# Design review: a minibinder against a Pseudomonadota response regulator

Target sequence: MTTGEAARMLGVGLNTVKRWINRGDLRGVCTPGGHWRISKEDLYAFMRGKGLPIPGRDKTTPVRMLIVDDDPFVCTLLRAVLEQADFPSETQCVHDGYTGLMRIGAWRPDVLVLDILMPGINGLEVLNRIRADPDLDDMAIVVITAIFDRSDVVQAARSAGVAAILPKPVEARRLLDIIGACMALPVPFPDEERGALQR

Starting binder sequence: MEEEVEEIVESMMAAIKNKEPLKYKKEDLISIAEELLEEEEDEEDRELLRRYLDRLKETDDPYTILLIFYEIYQYLRKKRRLRRRQ

Modelled complex:
């Protein structure tokens, strides 16, 4: 996340976040363009170390998650993954970018899981339209892509400020960990309690 | 091979829905992916299959394994469609 996003999440001024980074209290990474990036893991570790309340999330309110992927089988499986979360959630699936944009406006999800490579209005067009609307700045976006090594597609998604970019096939635990971090929630499930294939 | 992978995907989905263990051993699933890699001659497709194989070896999560095998199934379908156009 950017320093501006961290400042909004914490309810503090931008300069306060920059002072914390400069003092070494909050870890950040400076991009070649001179912009700071802060992982949510580092932000939450900082907040726990300071005894600060993590802002804004009522744990009884379901997290609204929208999956946008043109493959109904992938949507079915990702929905099953997301329903394993240890926090209240609602999951919807849509199968194209146009329906996705309509659902984002009407339902106002907290988290968007977006396949960047879809026919029709593709995922980059969806990202661009989302980022043109400041009312959607609080929605966390996780991009999934089959073309993981395409630097121009991946760079465009990074420039849009998504929470993560994951290769297909998506690692289910990694997806839930990212969503939990985005929503200031505990890790959704312990590794030891999940079933696994025999070695 | 396409039919075998499809059967595996369907069986794994059923096991996940019923909260049952997968009936396939990870070693058998790895062997199938290795056979596909050995048969593939295109370097881009070989690299794709190698990434799937590496991730299959690194995970024990049944949802992730099913997603991997579904991608393999989609790859096999795409290859069949390209052959029919030629």
């Amino acid at each position: 996340m950017t320093t501006g996003e961290a400042a909004r999440m914490l309810g503090v001024g931008l300069n306060t976040v920059k002072r914390w980074i400069n003092r070494g209290d909050l870890r950040g990474v400076c991009t070649p363009g001179g912009h700071w990036r802060i992982s949510k893991e580092d932000l939450y570790a900082f907040m726990r170390g300071k005894g600060l309340p993590i802002p804004g999330r009522d744990k009884t309110t379901p997290v609204r998650m929208l999956i946008v992927d043109d493959d109904p089988f992938v949507c079915t499986l990702l929905r099953a993954v997301l329903e394993q979360a240890d926090f209240p959630s609602e999951t919807q699936c849509v199968h194209d970018g146009y329906t996705g944009l309509m659902r984002i406006g009407a339902w106002r999800p907290d988290v968007l899981v977006l396949d960047i490579l879809m026919p029709g209005i593709n995922g980059l067009e969806v990202l661009n339209r989302i980022r043109a609307d400041p009312d959607l700045d609080d929605m966390a976006i996780v991009v999934i892509t089959a073309i993981f090594d395409r630097s121009d597609v991946v760079q465009a998604a990074r420039s849009a400020g998504v929470a993560a970019i994951l290769p297909k096939p998506v690692e289910a635990r990694r997806l839930l960990d990212i969503i939990g971090a985005c929503m200031a929630l505990p890790v959704p499930f312990p590794d030891e309690e999940r079933g696994a294939l025999q070695r | 091979m396409e039919e075998e992978v499809e059967e595996i995907v369907e069986s794994m989905m059923a096991a996940i829905k019923n909260k049952e263990p997968l009936k396939y051993k990870k070693e058998d699933l790895i062997s199938i992916a290795e056979e596909l890699l050995e048969e593939e001659e295109d370097e881009e497709d070989r690299e794709l299959l190698r990434r799937y194989l590496d991730r299959l070896k690194e995970t024990d999560d049944p949802y992730t394994i099913l997603l991997i095998f579904y991608e393999i199934y989609q790859y096999l379908r795409k290859k069949r469609r390209l052959r029919r156009r030629q």

The target was a response regulator from Pseudomonadota, and the binder was an 86-residue helical protein. All structures and binding effects described here were computed rather than measured.

The site had two parts. A target helix presented a largely hydrophobic face, including F73, V74, L77, A80 and V81, flanked by polar Q84 and by acidic D71 in the preceding loop. Beside it, a target loop running from K168 to E171 offered the ring of P169 and exposed backbone groups.

The starting binder engaged mainly through its fourth helix, using Y63, T64, L66, L67, I68, Y70 and E71. Its first helix placed V9 and M13 against target F73, and its third brought Y52 and R55 to target P169. Each variant was built on the working design, meaning the best design up to that point, and compared with it.

## L to R at position 29 and E to D at position 71

These substitutions made predicted binding inferior to that of the starting design, and neither was kept. Binder position 29 had no lasting target contact with either side chain. At binder position 71, aspartate still met target P169, as glutamate had. The contacts did not explain the decline.

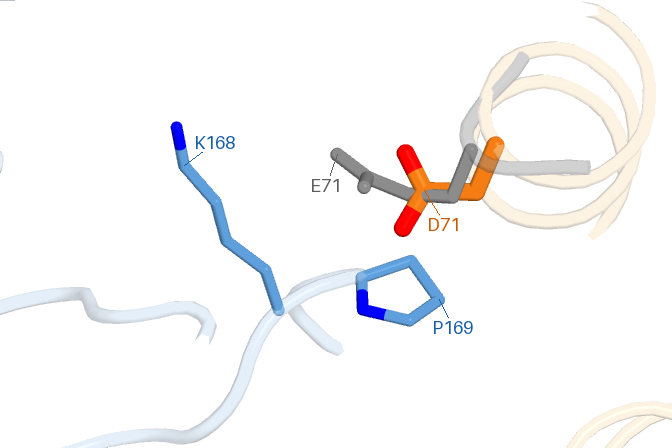
E to D at binder position 71, with the old side chain in gray, the new one in orange, and target K168 and P169 in blue. Dashes in these pictures mark polar contacts in a single prediction; only those that persist from model to model count as bonds in the text.

## E to Y at position 10 and R to Q at position 55

Predicted binding moved upward, and this variant became the working design. Binder E10 had made no sustained contact, whereas Y10 lay against target F73, a plausible aromatic pairing. Binder Q55 stayed against target P169 but lost arginine's hydrogen bond to that residue's backbone. Either substitution could have supplied the gain.

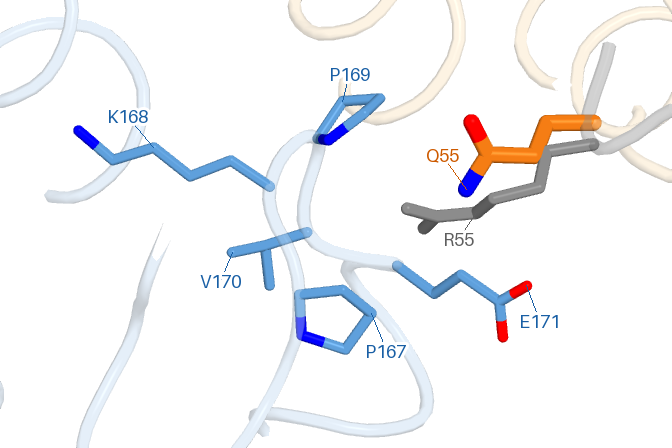
R to Q at binder position 55, beside target P167 through E171.

## Q to M at position 55

With methionine installed, the design was predicted to be a superior binder, and M55 was carried forward. Both side chains contacted target P169. A flexible, nonpolar methionine probably suited the hydrocarbon ring of proline better than a polar amide did.

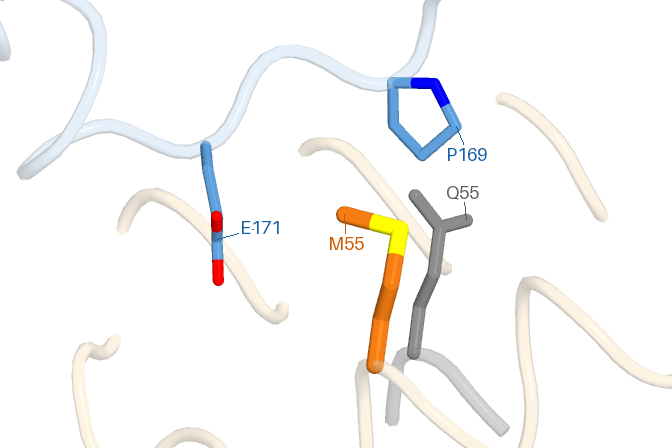
Q to M at binder position 55, with target P169 and E171.

## L to D at position 66 and E to R at position 71

Taken together, these substitutions strongly disfavored modelled binding and were dropped. Binder L66 had rested on target L77, and binder E71 on target P169, but the variant could not be placed reliably. A carboxylate facing leucine was a likely liability, although the charge reversal may also have mattered.

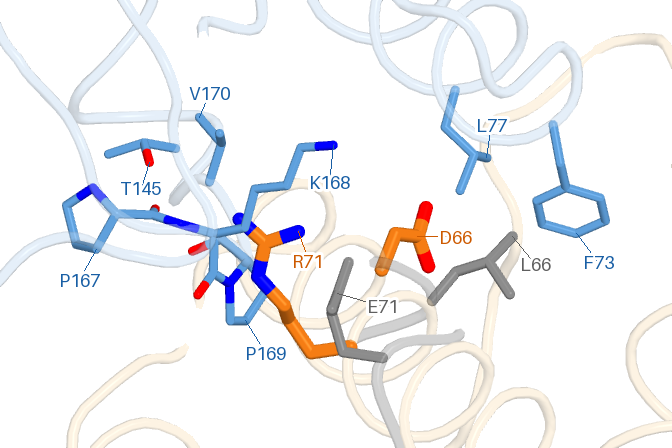
L to D at binder position 66 and E to R at position 71, overlaid on the earlier design's pose near target F73, L77, K168 and P169.

## L to V at position 67 and Y to R at position 70

Once these substitutions were made, the binder was expected to grip far more loosely, so the working design stood. Binder L67 had contacted target L77, while binder Y70 had hydrogen-bonded to target D71 and covered F73 and V74. No dependable arrangement emerged for the variant. Arginine could in principle pair with aspartate, but may have been a poor replacement for a ring on that hydrophobic surface.

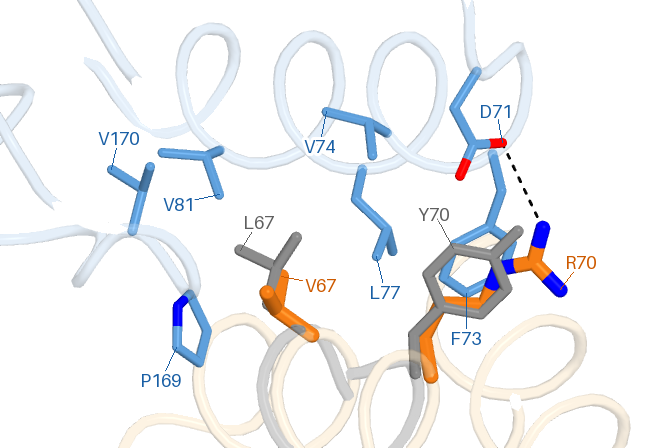
L to V at binder position 67 and Y to R at position 70, with target D71, F73, V74 and L77.

## Y to F at position 63 and L to P at position 67

In predicted binding, this variant was inferior to the working design and was set aside. Binder F63 retained tyrosine's contacts with target A80, V81 and Q84, binder P67 still met target L77, and binder K17 gained contact with target T76. Proline may have strained the fourth helix, though its effect was not separated from the loss of the hydroxyl.

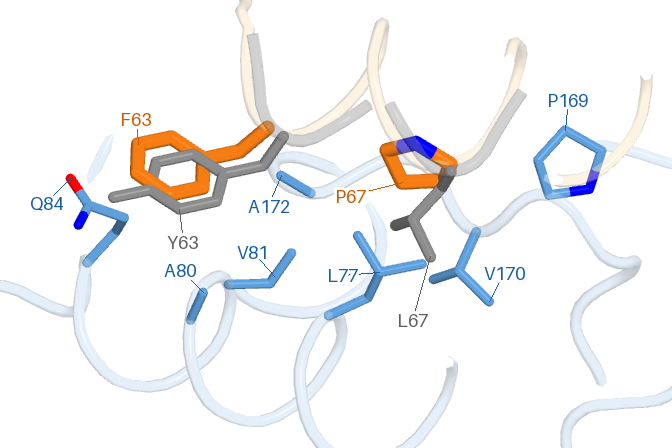
Y to F at binder position 63 and L to P at position 67, with target L77, A80, V81 and Q84.

## L to R at position 67

Computed binding moved sharply downward, and leucine was retained. Where binder L67 had sat against target L77, arginine left the complex without a trustworthy structure. A long, charged side chain was probably hard to accommodate between the target's hydrophobic helix and its loop.

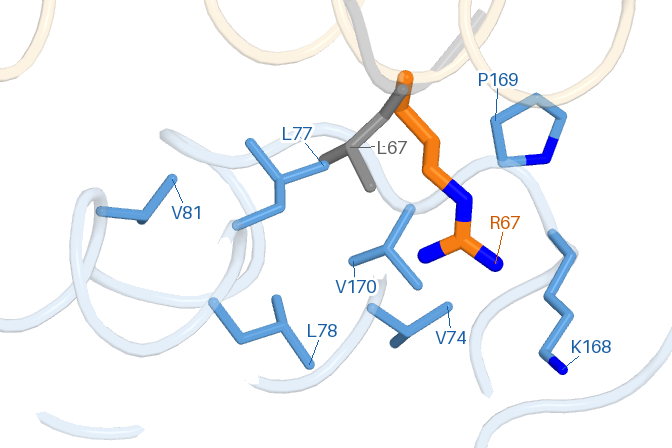
R in place of L at binder position 67, among target V74, L77, L78, V81 and V170.

## Y to M at position 63 and Y to L at position 70

With this pair installed, the design was predicted to be a far inferior binder and was not kept. Binder M63 reached target V81 but lost A80 and Q84. Binder L70 held target F73 and V74 but lost D71, including the hydrogen bond, while binder E71 newly touched target K168. Hydrophobic contact alone apparently could not replace the two tyrosines.

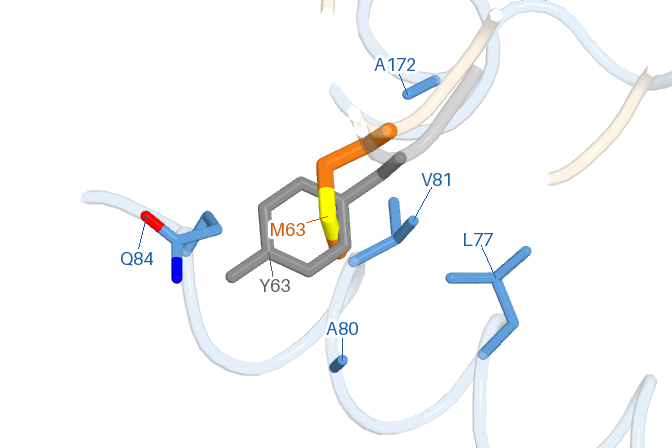
Y to M at binder position 63, with target A80, V81 and Q84.

## Y to E at position 63

Taken on its own, this substitution disfavored predicted binding, so tyrosine stayed. Binder E63 kept contact with target V81 and hydrogen-bonded to Q84, but no longer covered A80. The new bond seemingly did not repay the loss of a broad ring over the target helix.

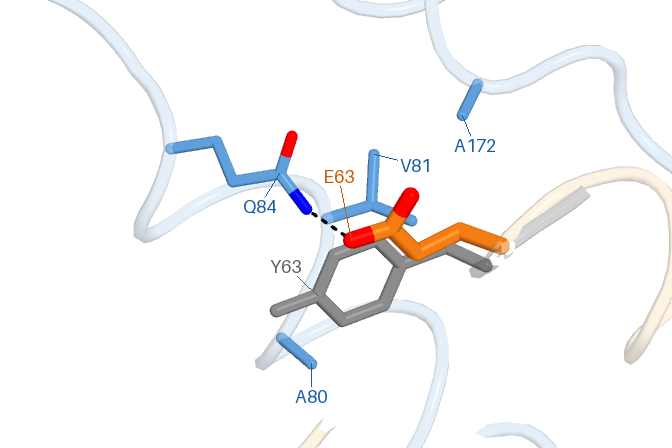
Y to E at binder position 63, with target A80, V81, Q84 and A172.

## L to A at position 66 and E to M at position 71

This variant was expected to hold the target far more loosely and was discarded. Binder A66 still touched target L77, and binder M71 met target K168 as well as P169. The binder's first helix also changed contacts: Y10 lost target F73, and M13 gave way to I16 at target L77. Shrinking L66 may have disturbed that neighboring packing.

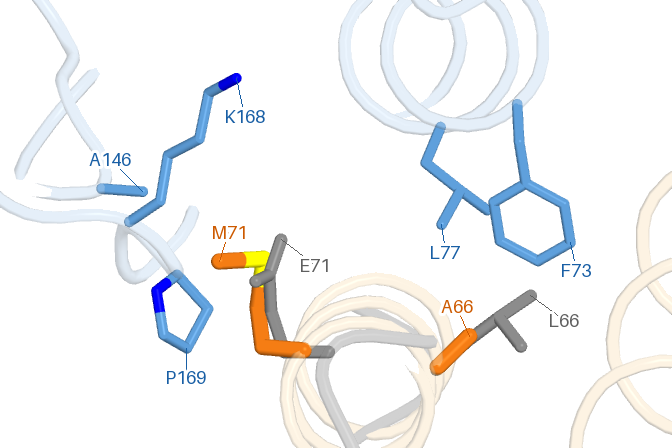
L to A at binder position 66 and E to M at position 71, with target F73, L77, K168 and P169.

## V to P at position 9 and L to Q at position 66

These substitutions left modelled binding far inferior, and neither was adopted. Binder P9 only grazed target F73, and binder Q66 only grazed target L77, where the original residues had made firm contact. Again binder Y10 lost target F73, and binder I16 replaced M13 at target L77. A helix-breaking proline and a polar group on a hydrophobic face were both plausible causes.

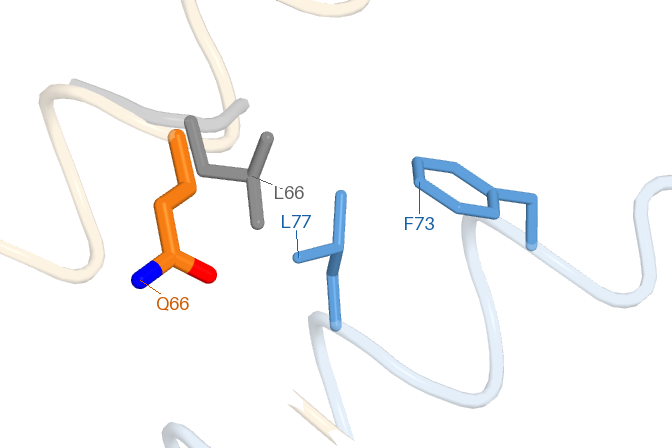
L to Q at binder position 66, with target F73 and L77.

## Y to F at position 70

Predicted binding fell steeply, and Y70 was retained. Binder F70 kept target F73 and V74 and added L77, but lost both the contact and the hydrogen bond with target D71. Binder Q74 bonded to that aspartate instead, without making up the loss. Since only a hydroxyl had been removed, its bond appeared to be an important anchor.

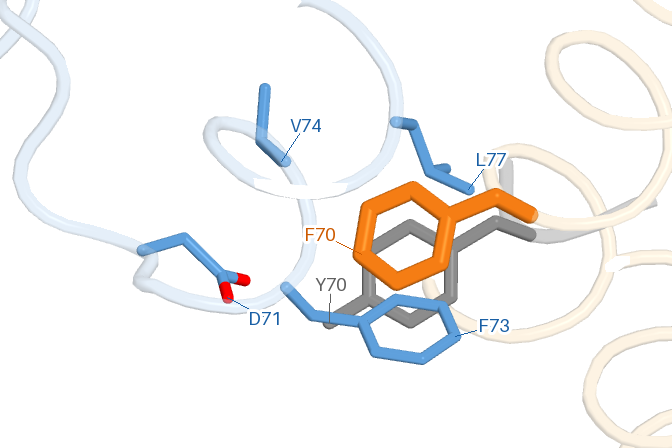
Y to F at binder position 70, with target D71, F73, V74 and L77.

## L to N at position 67

With asparagine installed, the design was predicted to be a roughly equivalent binder, and the working design kept leucine. Binder N67 preserved the contact with target L77, added P169 and hydrogen-bonded to the backbone of V170. That bond may have just offset the cost of burying a polar amide.

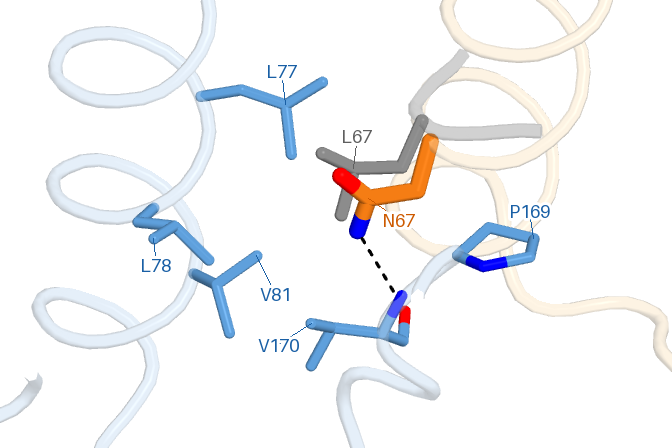
L to N at binder position 67, with target L77, P169 and V170.

## L to Y at position 67 and Y to F at position 70

Together, these substitutions heavily disfavored computed binding and were not carried forward. The variant's placement was too uncertain to tell what became of the earlier contacts with target D71, F73, V74 and L77. Binder F70 alone had been costly but still gave a defined complex, suggesting that a bulky tyrosine at position 67 added a problem of fit.

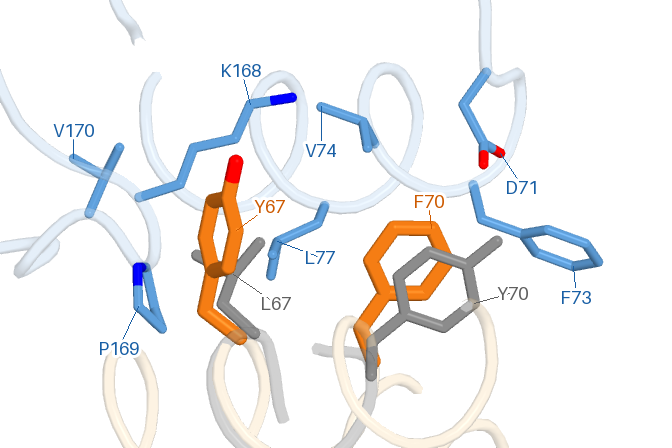
L to Y at binder position 67 and Y to F at position 70, with target D71, F73, L77 and V170.

## L to H at position 67 and Q to K at position 74

Once these substitutions were made, the binder was expected to grip far more tightly, and it became the working design. Binder H67 kept leucine's contact with target L77, extended to K168, P169 and V170, and hydrogen-bonded to the V170 backbone. Binder K74 formed a salt bridge with target D71, which glutamine had only brushed. Histidine plausibly combined ring packing with an asparagine-like bond, while lysine supplied a complementary charge. Neither was tried alone, so the gain could not be apportioned.

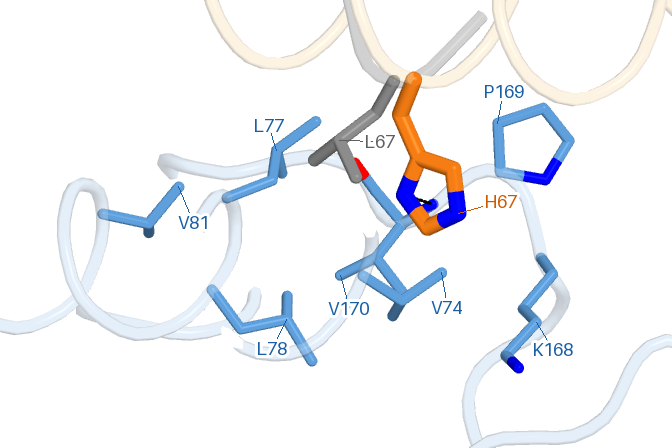
L to H at binder position 67, with target L77, K168, P169 and V170.

## M to L at position 13 and E to M at position 71

This pair made predicted binding inferior to that of the working design and was dropped. Binder L13 kept methionine's contacts with target F73, T76 and L77, and binder M71 added target K168 to P169. Binder Y10 gained target T76, but binder L66 lost target L77. That loss may have mattered, although the contacts gave no clear explanation.

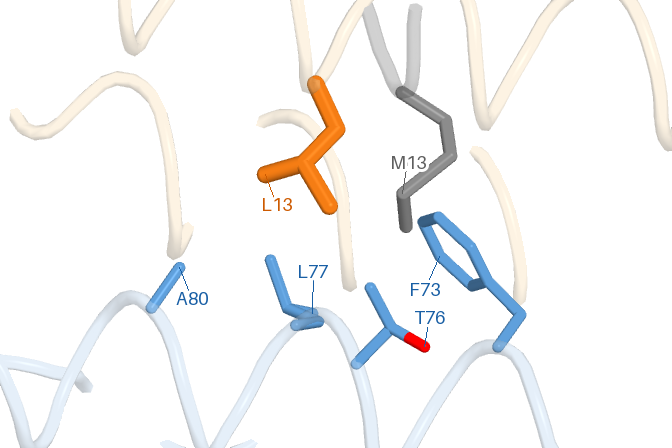
M to L at binder position 13, with target F73, T76, L77 and A80.

## The resulting design

The best design overall carried E to Y at position 10, R to M at position 55, L to H at position 67 and Q to K at position 74. It was predicted to bind far better than the start, with a confidently modelled interface.

Final binder sequence: MEEEVEEIVYSMMAAIKNKEPLKYKKEDLISIAEELLEEEEDEEDRELLRRYLDMLKETDDPYTILHIFYEIYKYLRKKRRLRRRQ

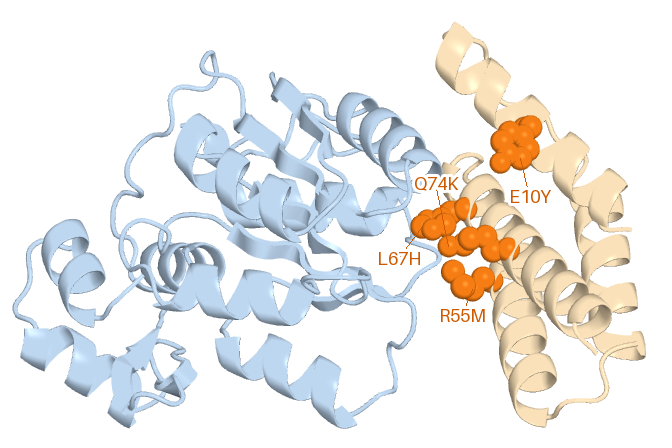
The whole final complex, with the target in pale blue, the binder in pale orange and the side chains that differ from the start as orange spheres.

## What the predictions favored

The predictions favored hydrophobic coverage of the target helix, with well-placed polar bonds at its edges. The clearest preference was tyrosine at binder position 70, its ring over target F73 and V74 and its hydroxyl bonded to D71. A compact hydrogen-bonding ring at binder position 67, reaching the target V170 backbone, was favored jointly with a positive charge at binder position 74, facing target D71.

Along the target helix, the best design used aromatic residues at binder positions 10 and 63 and nonpolar ones at 9, 13 and 66. Against target P169, methionine was preferred to glutamine at binder position 55. Binder Y52, T64 and I68 also contacted the target loop but were never varied.

The predictions argued against removing the hydroxyl of binder Y70, or placing arginine at position 67 or glutamate at 63. With less certainty, because they came from paired substitutions, they also discouraged prolines in the contacting helices, tyrosine at 67, small or polar residues at 66, and replacement of binder E71.